Engineer: The target is a DUF1320 domain-containing protein from Opitutaceae, possibly just one domain of it.

Target sequence: MQWITLTAADLNDYLLAKQMEALRTKALAAGQADPFGPVAVDVVNKVRSYIASNTANRVSATPLAIPPELKIDTCYLIIAPMLGRLGIDLTKDQSEAVARAYSTLIGLRDKKLLVSMPDDPVEPDVQPESAPGFWGSDEKIPL

Starting minibinder: SEDAREIREALREILREAREGGDAEQIRSRVSYLLWIVNGLGIDDEEIARLADQALEAVDRREQ

Predicted starting complex, target first:
């Protein structure tokens, strides 16, 4: 499965016109930087950490890529802090979607959810190369 | 429209900053934000696109 990288435009389907107008007002303020980039980096890295916490899952080697089945949840996980920092309210329906997205992260952490295997998985952090393991025995390591 | 006019005015200021040695990364970030808003609000304005391209070209040229 090819994992995806989100852009600000991906949020548009989950934002109201009134919220976009509020974002426009902030964008016109002098010195106002793009609110999406920094929040998205933090949120996506968190999502990838939750995925990686289950050794049955693998994350893509592509930085900031997420499984496509987590797109909507990840969008809401970005929207909530992004709008919160700008003082823009969520609707009740958006708040419930955020809560469901947090439940998804809990399911990943608790090893109850699997995601699609990426086409370019990072190798699991089991051992540096191959274990100097000895089949059938756990004797002390020779010097 | 009033929305487009305000965005054009903001982009003209950004373009001036780009030509006057303003911080390139800050300029790219502000242009990106305004273009996202333009797309999200469905604003179709040729001058906005032109001004955004000019601002990005101005900072790219400076960094060569």
């Amino acid at each position: 499965m090819q994992w995806i990288t989100l852009t600000a435009a991906d949020l548009n389907d989950y934002l109201l016109a009134k919220q976009m107008e509020a974002l426009r007002t902030k964008a016109l303020a002098a010195g106002q930087a793009d609110p999406f980039g920094p929040v998205a980096v933090d949120v996506v890295n968190k999502v990838r950490s939750y995925i990686a916490s289950n050794t049955a899952n693998r994350v893509s080697a592509t930085p900031l890529a997420i499984p496509p089945e987590l797109k909507i949840d990840t969008c809401y996980l970005i929207i909530a802090p992004m709008l919160g920092r700008l003082g823009i309210d969520l609707t009740k329906d958006q708040s419930e979607a955020v809560a469901r997205a947090y439940s998804t992260l809990i399911g990943l952490r608790d090893k109850k959810l699997l995601v699609s295997m990426p086409d370019d998985p990072v190798e699991p952090d089991v051992q540096p190369e191959s274990a100097p393991g000895f089949w059938g025995s756990d004797e002390k390591i020779p010097l | 429209s009033e929305d487009a006019r305000e965005i054009r005015e903001a982009l003209r200021e950004i373009l001036r900053e780009a030509r006057e040695g303003g911080d390139a990364e800050q300029i790219r970030s502000r242009v990106s934000y305004l273009l996202w808003i333009v797309n999200g609000l469905g604003i179709d304005d040729e001058e906005i696109a032109r001004l955004a391209d000019q601002a990005l070209e101005a900072v790219d040229r400076r960094e060569q």

Which site are we discussing?

Analyst: A helical surface of the target that includes Asn12, Met20, Leu23, Arg24 and Leu28, plus the loop from Ala29 to Asp34. Every structure and binding effect here is computed, not measured.

Engineer: The starting design is our first template, meaning the best design so far. How would N39Q, in its second helix, change the interaction with the target?

Analyst: Asn39 has no contacts to go by, since the starting design has no reliable placement. The swap is predicted to strengthen the interaction and joins the template. Gln39 grazes target Ala9 and Asn12, so its extra methylene may help the amide reach them.

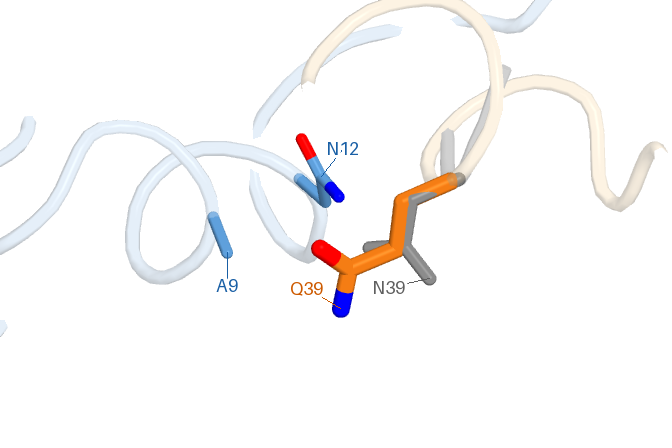
N39Q beside target Ala9 and Asn12, with the old side chain gray, the new one orange and target residues blue. The close-ups each come from a single predicted structure, whose polar contacts are dashed; only those that persist from model to model count as bonds in the text.

Engineer: Binder Tyr33, also in helix 2, hydrogen-bonds to the backbone of target Leu23 and rests against Ala27 and Gln32 through Pro35. Is the Y33K candidate a poorer binder than the template?

Analyst: Yes, a far poorer one in the prediction, with no dependable pose. A flexible, charged lysine probably cannot replace the ring's broad packing face. Tyr33 stays.

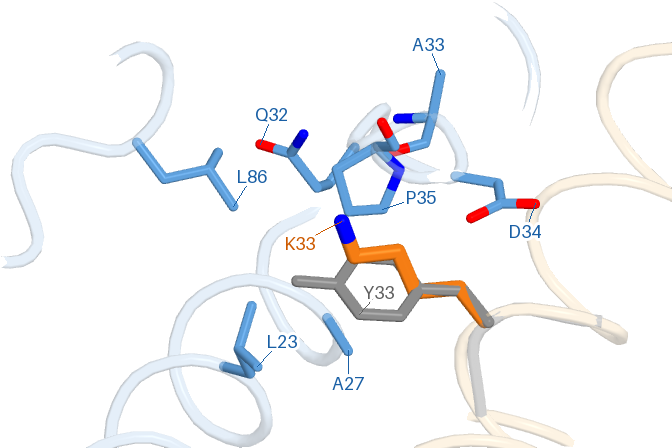
Y33K overlaid on the template's pose, near target Leu23, Ala27 and Pro35.

Engineer: Leu41, further along that helix, contacts target Met20, Glu21 and Arg24. Tighter or looser binding after L41F?

Analyst: Much looser, as modelled, so leucine remains. The candidate cannot be placed with confidence. Perhaps a rigid ring fits poorly where leucine's branched tip meets the methionine and the arginine's hydrocarbon stem.

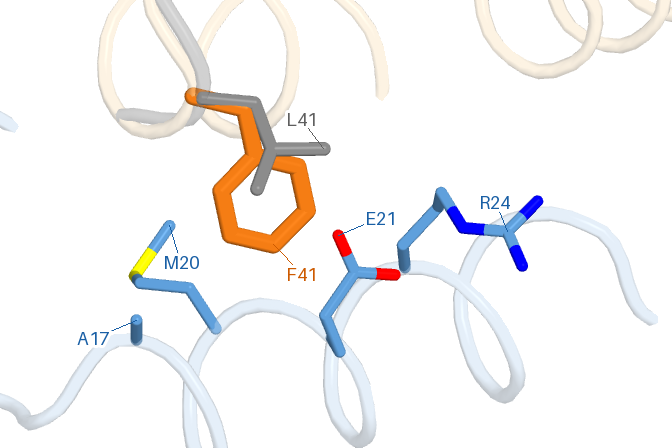
L41F overlaid on the template's pose, near target Met20, Glu21 and Arg24.

Engineer: Back to binder Tyr33, lying against target Ala27 and the loop. How would Y33M change the interaction?

Analyst: It is expected to weaken it greatly, and the template stands. No clear pose emerges. Methionine is nonpolar but flexible, which suggests that hydrophobicity alone is insufficient here.

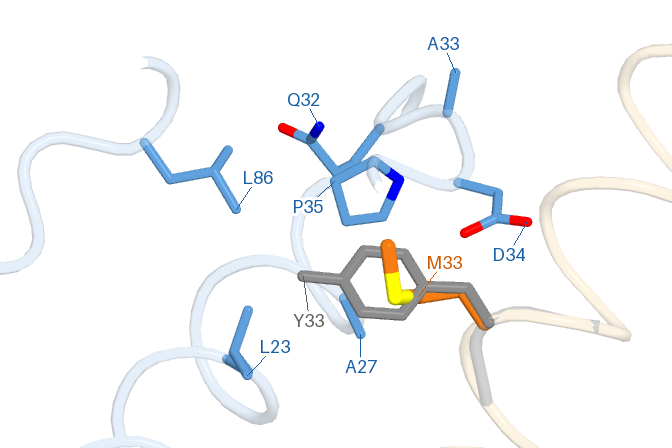
Y33M overlaid on the template's pose, near target Leu23, Ala27 and Pro35.

Engineer: Y33F removes the hydroxyl from that tyrosine, which bonds to the backbone of target Leu23. Is this candidate a poorer binder?

Analyst: No, it is predicted to be better, and it becomes the template. Phe33 nestles against target Leu23, Lys26, Ala27, Gln32, Asp34 and Pro35. Binder Ser29 also gains contact with target Ala33, and binder Ser32 hydrogen-bonds to target Asp34. The ring seems to be what matters, and the hydroxyl's bond may not have repaid the cost of leaving water.

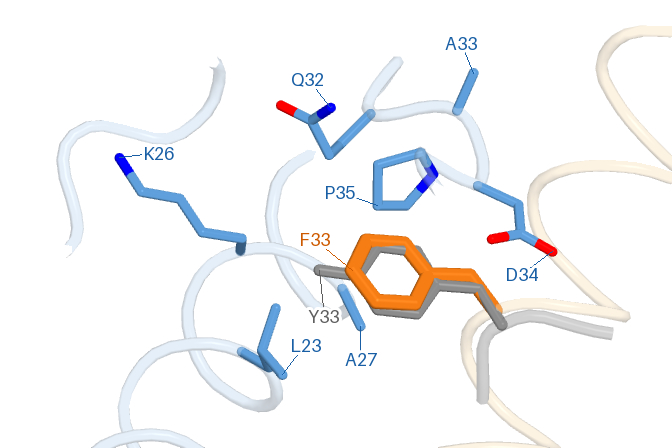
Y33F among target Leu23, Lys26, Ala27 and Gln32 through Pro35.

Engineer: In binder helix 1, Glu6 forms a salt bridge with target Arg24 and touches Leu28. Tighter or looser after E6P?

Analyst: Tighter, by prediction, and the swap is kept. Pro6 still meets target Leu28, while target Arg24 loses its salt bridges to both binder position 6 and Asp3. Those contacts don't explain the gain, though proline is often tolerated near a helix's start.

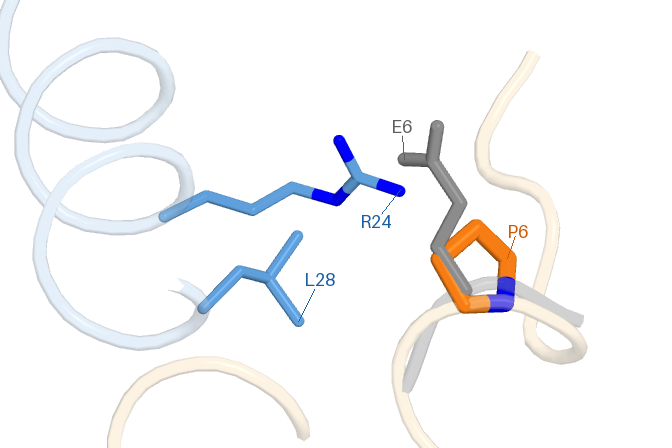
E6P beside target Arg24 and Leu28.

Engineer: Binder Phe33 now touches target Leu23, Lys26, Ala27 and Gln32 through Pro35. How would F33W change the interaction?

Analyst: It would weaken it sharply, according to the model, so Phe33 stays. Trp33 keeps most of those neighbors and reaches target Leu86 but loses Leu23, while binder Trp36 picks up target Leu15. The larger ring may be too bulky to seat in the same way.

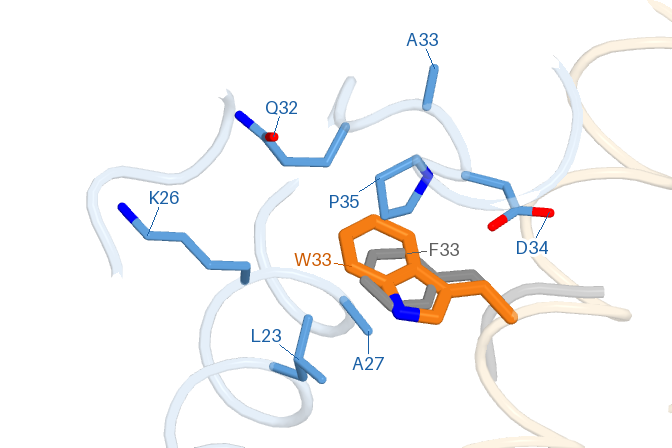
F33W among target Leu23, Lys26, Ala27 and Gln32 through Pro35.

Engineer: Binder Leu41 currently leans on target Met20 and Arg24. Is L41R a poorer binder than the template?

Analyst: Yes, it is predicted to be much poorer and is dropped. It has no trustworthy pose. Arginine plausibly spoils a nonpolar contact while bringing positive charge next to target Arg24.

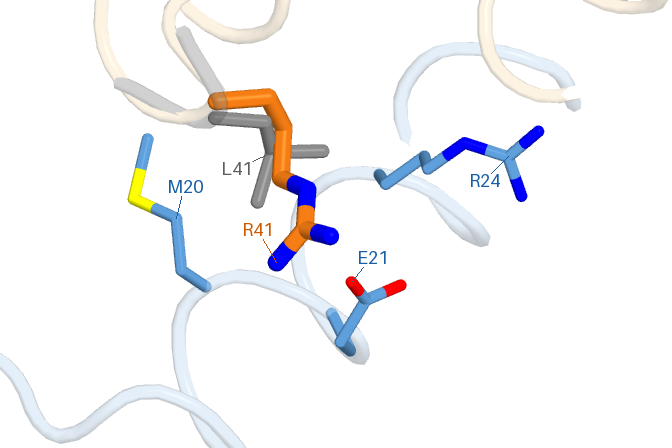
L41R overlaid on the template's pose, near target Met20, Glu21 and Arg24.

Engineer: L41N puts a neutral amide at that same contact with target Met20 and Arg24. Tighter or looser?

Analyst: Far looser in the prediction, again without a settled placement. Asparagine is near leucine's size but polar. Taken with phenylalanine and arginine, it suggests that both shape and hydrophobicity count, and Leu41 remains.

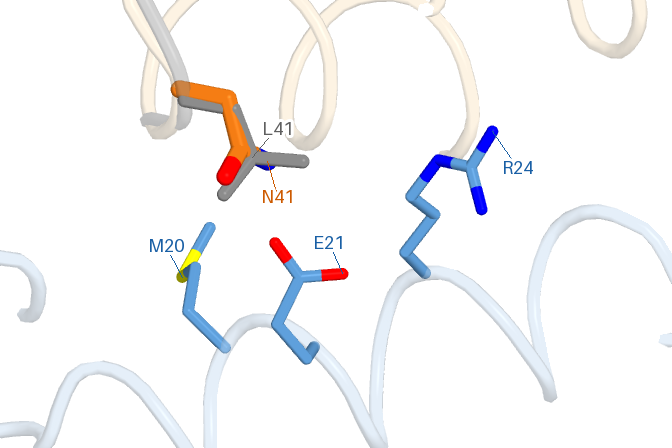
L41N overlaid on the template's pose, near target Met20, Glu21 and Arg24.

Engineer: Binder Asp3, in helix 1, makes a backbone hydrogen bond to target Arg24. Binder Arg30, in helix 2, skims target Ala30, Gly31 and Gln32. How would D3S/R30F change the interaction?

Analyst: It is predicted to weaken it greatly, and neither swap is kept. The binder adopts a different pose, with Ser3 hydrogen-bonding to target Asp89 and Phe30 against target Tyr50, Leu105 and Ile106. The new ring might favor a competing patch, but the two swaps' effects can't be separated.

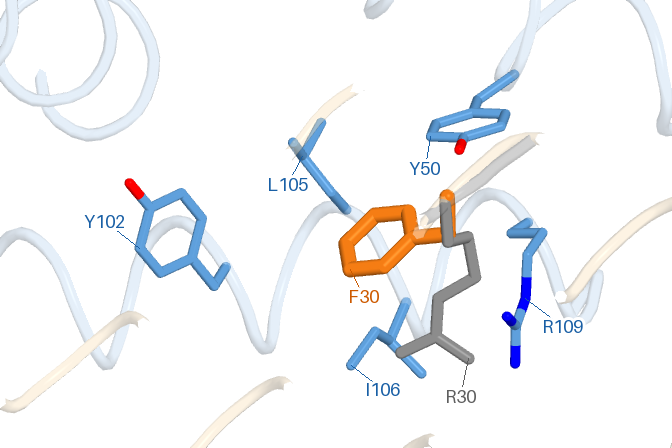
R30F with the old binder laid onto the new pose, near target Tyr50, Leu105 and Ile106.

Engineer: Trp36, in binder helix 2, contacts target Ala8, Leu11, Leu23 and Met82, and hydrogen-bonds to Asn12 and the Ala8 backbone. Is W36F a poorer binder?

Analyst: Yes, poorer as modelled, so tryptophan stays. The new ring touches Ala8, Leu11, Leu15 and Phe36, all on the target, and binder Gln39 settles against target Ala9. Both hydrogen bonds disappear, along with the contacts to target Leu23 and Met82. Tryptophan's breadth and ring NH probably both contribute.

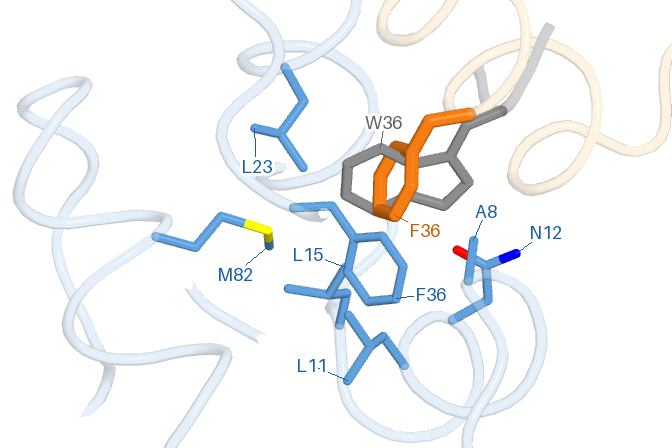
W36F among target Ala8, Leu11, Asn12, Leu15, Leu23, Phe36 and Met82.

Engineer: F33M replaces the binder ring lying between target Leu23, Ala27 and the loop. Tighter or looser?

Analyst: Much looser, the model says, and the template is unchanged. No convincing pose remains. As with the earlier methionine, a flexible chain seems a poor substitute for a flat six-membered ring.

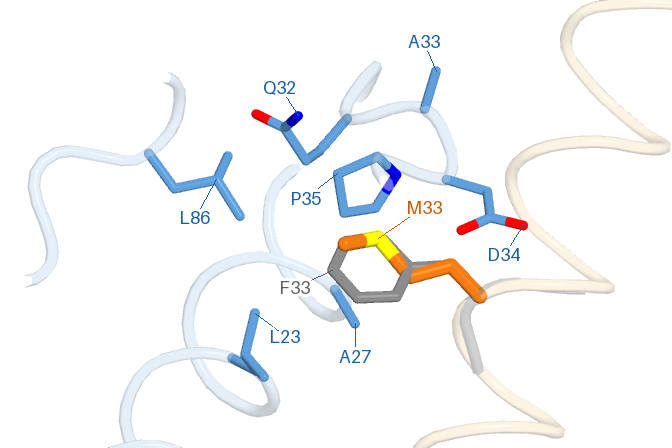
F33M overlaid on the template's pose, near target Leu23, Ala27 and Pro35.

Engineer: Ala10, in binder helix 1, only brushes target Leu28. How would A10N change the interaction?

Analyst: It is expected to weaken it severely, so Ala10 stays. The binder has no reliable placement, which so light a contact hardly explains. Asparagine is larger, polar and less suited to helices, so it may disturb the binder's own fold.

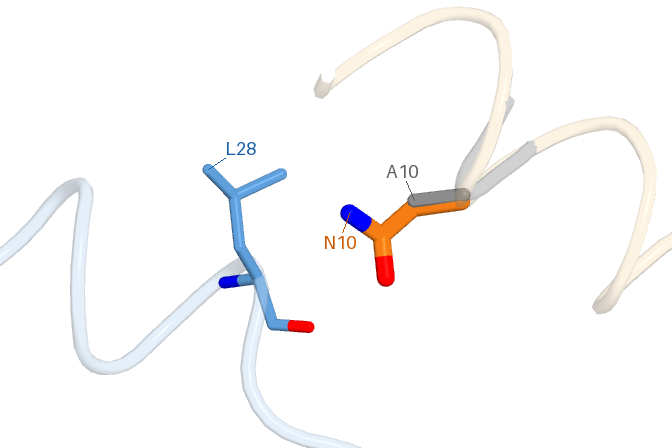
A10N overlaid on the template's pose, near target Leu28.

Engineer: In helix 2, binder Ser32 hydrogen-bonds to target Asp34, and binder Gly40 just reaches target Asn12 and Met20. Is S32A/G40A a poorer binder?

Analyst: No, it is a better one by prediction, and both swaps enter the template. Ala32 has no consistent target contact, while Ala40 rests on target Met20. Binder Trp36 gains target Leu15, and binder Gln39 hydrogen-bonds to target Asn12. Added packing and alanine's preference for helices could both help, but neither swap can take the credit alone.

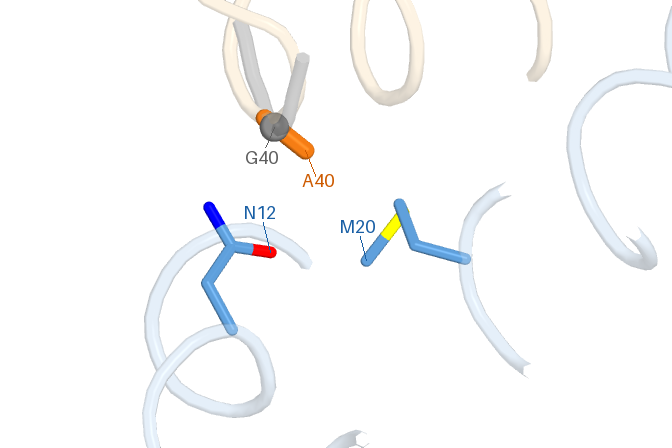
G40A beside target Asn12 and Met20.

Engineer: Gln26, early in binder helix 2, makes glancing contact with target Gly31. Tighter or looser after Q26L?

Analyst: Tighter, as computed, and this becomes the template. Leu26 covers target Gly31 and Ala33, while binder Arg30 shifts its contact from target Gly31 to Ala30. These small loop residues likely leave an accessible surface that suits a nonpolar side chain.

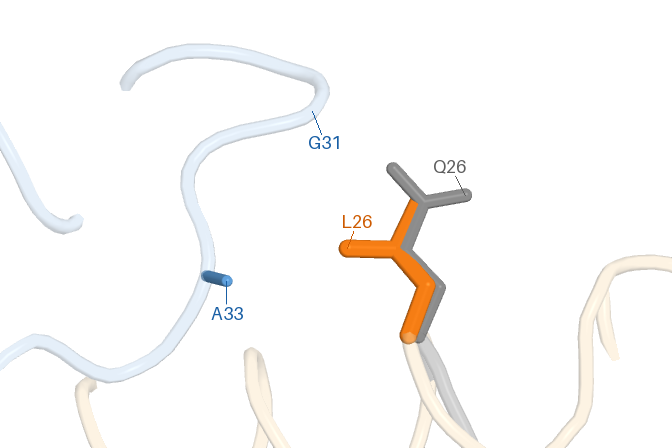
Q26L beside target Gly31 and Ala33.

Engineer: One turn along, binder Ser29 touches target Ala33 and hydrogen-bonds to the Asp34 backbone. How would S29K change the interaction?

Analyst: It is predicted to weaken it, so serine stays. Lys29 still touches target Ala33, and binder Arg30 regains target Gly31, but the bond to target Asp34 now runs backbone to backbone, with no salt bridge. Serine's short hydroxyl probably suits this close approach better.

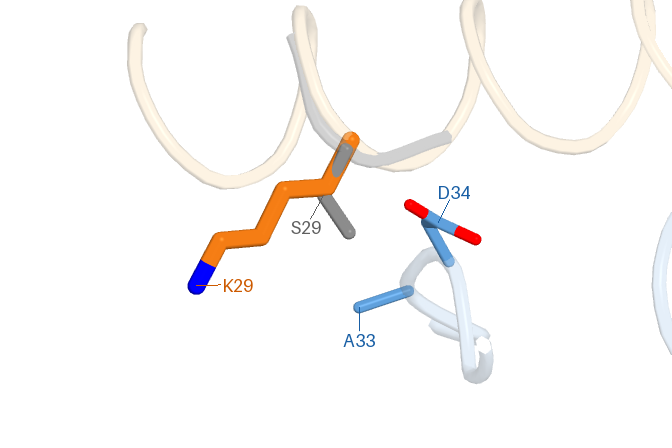
S29K beside target Ala33 and Asp34.

Engineer: In binder helix 2, Leu34 contacts target Ala27, and Ala40 contacts target Met20. Is L34A/A40G a poorer binder?

Analyst: Yes, poorer in the model, and neither swap carries forward. Ala34 meets target Leu28 instead, and Gly40 only grazes target Asn12 and Met20. Binder Pro6 moves from target Leu28 to Arg24, binder Ile7 joins it there, and binder Ala10 meets target Leu28. Binder Leu26 and Arg30 lose target Gly31 and Ala30, respectively. Trimming both side chains may let the binder shift, though each swap's share is unclear.

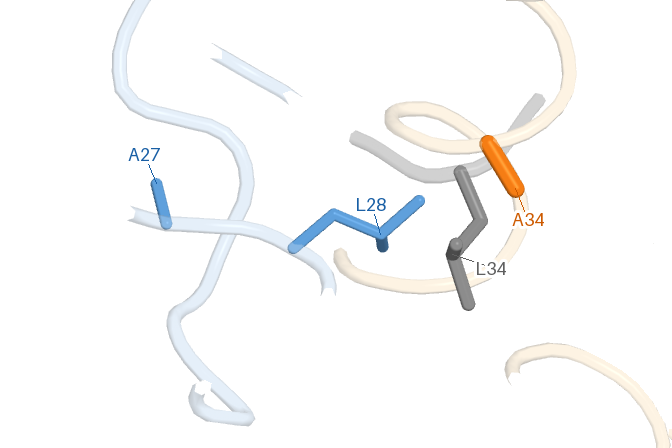
L34A beside target Ala27 and Leu28.

Engineer: S29L replaces the binder serine that meets target Ala33 and the Asp34 backbone. Tighter or looser?

Analyst: Far looser, by prediction, so Ser29 is retained. There is no dependable pose. Like lysine, leucine is larger and lacks the hydroxyl, and its branching may be even harder to accommodate against the loop.

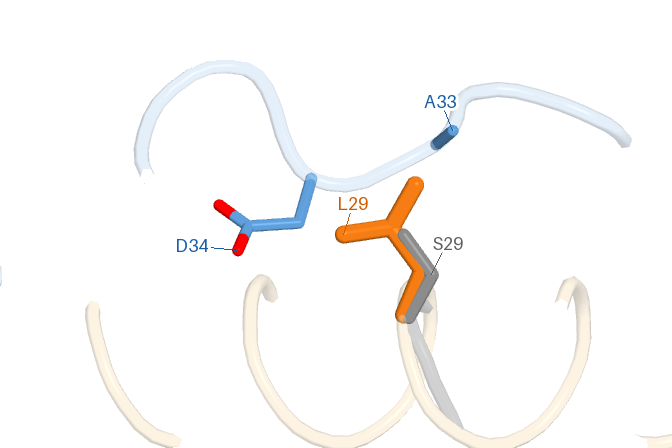
S29L overlaid on the template's pose, near target Ala33 and Asp34.

Engineer: Which design comes out best overall?

Analyst: The one carrying E6P/Q26L/S32A/Y33F/N39Q/G40A. It is predicted to bind far better than the start, with a confidently modelled interface.

Final sequence: SEDARPIREALREILREAREGGDAELIRSRVAFLLWIVQALGIDDEEIARLADQALEAVDRREQ

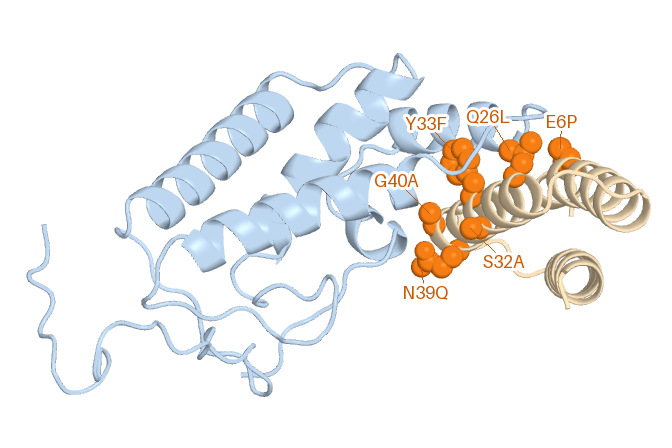
The whole final complex, with the target pale blue, the binder pale orange and side chains that differ from the start as orange spheres.

Engineer: So what does this target want from a binder?

Analyst: The predictions favor an interface carried by helix 2, with two distinct aromatics. Phenylalanine at binder position 33 fits between target Leu23, Ala27 and the loop, while tryptophan at 36 combines broad packing with hydrogen bonds to target Ala8 and Asn12.

At the loop, they favor leucine at binder position 26 and a small hydrogen-bonding serine at 29. Along the target helix from Met20 to Ala27, the favored design presents aliphatic Leu34, Ile37, Ala40 and Leu41, although Ile37 is never varied and positions 34 and 40 change only in paired swaps. Binder Gln39 reaches target Asn12, and binder Pro6 rests on target Leu28.

They argue against flexible or oversized side chains at binder position 33, a smaller ring at 36, bulk at 29, asparagine at 10, and aromatic, positively charged or polar replacements at 41.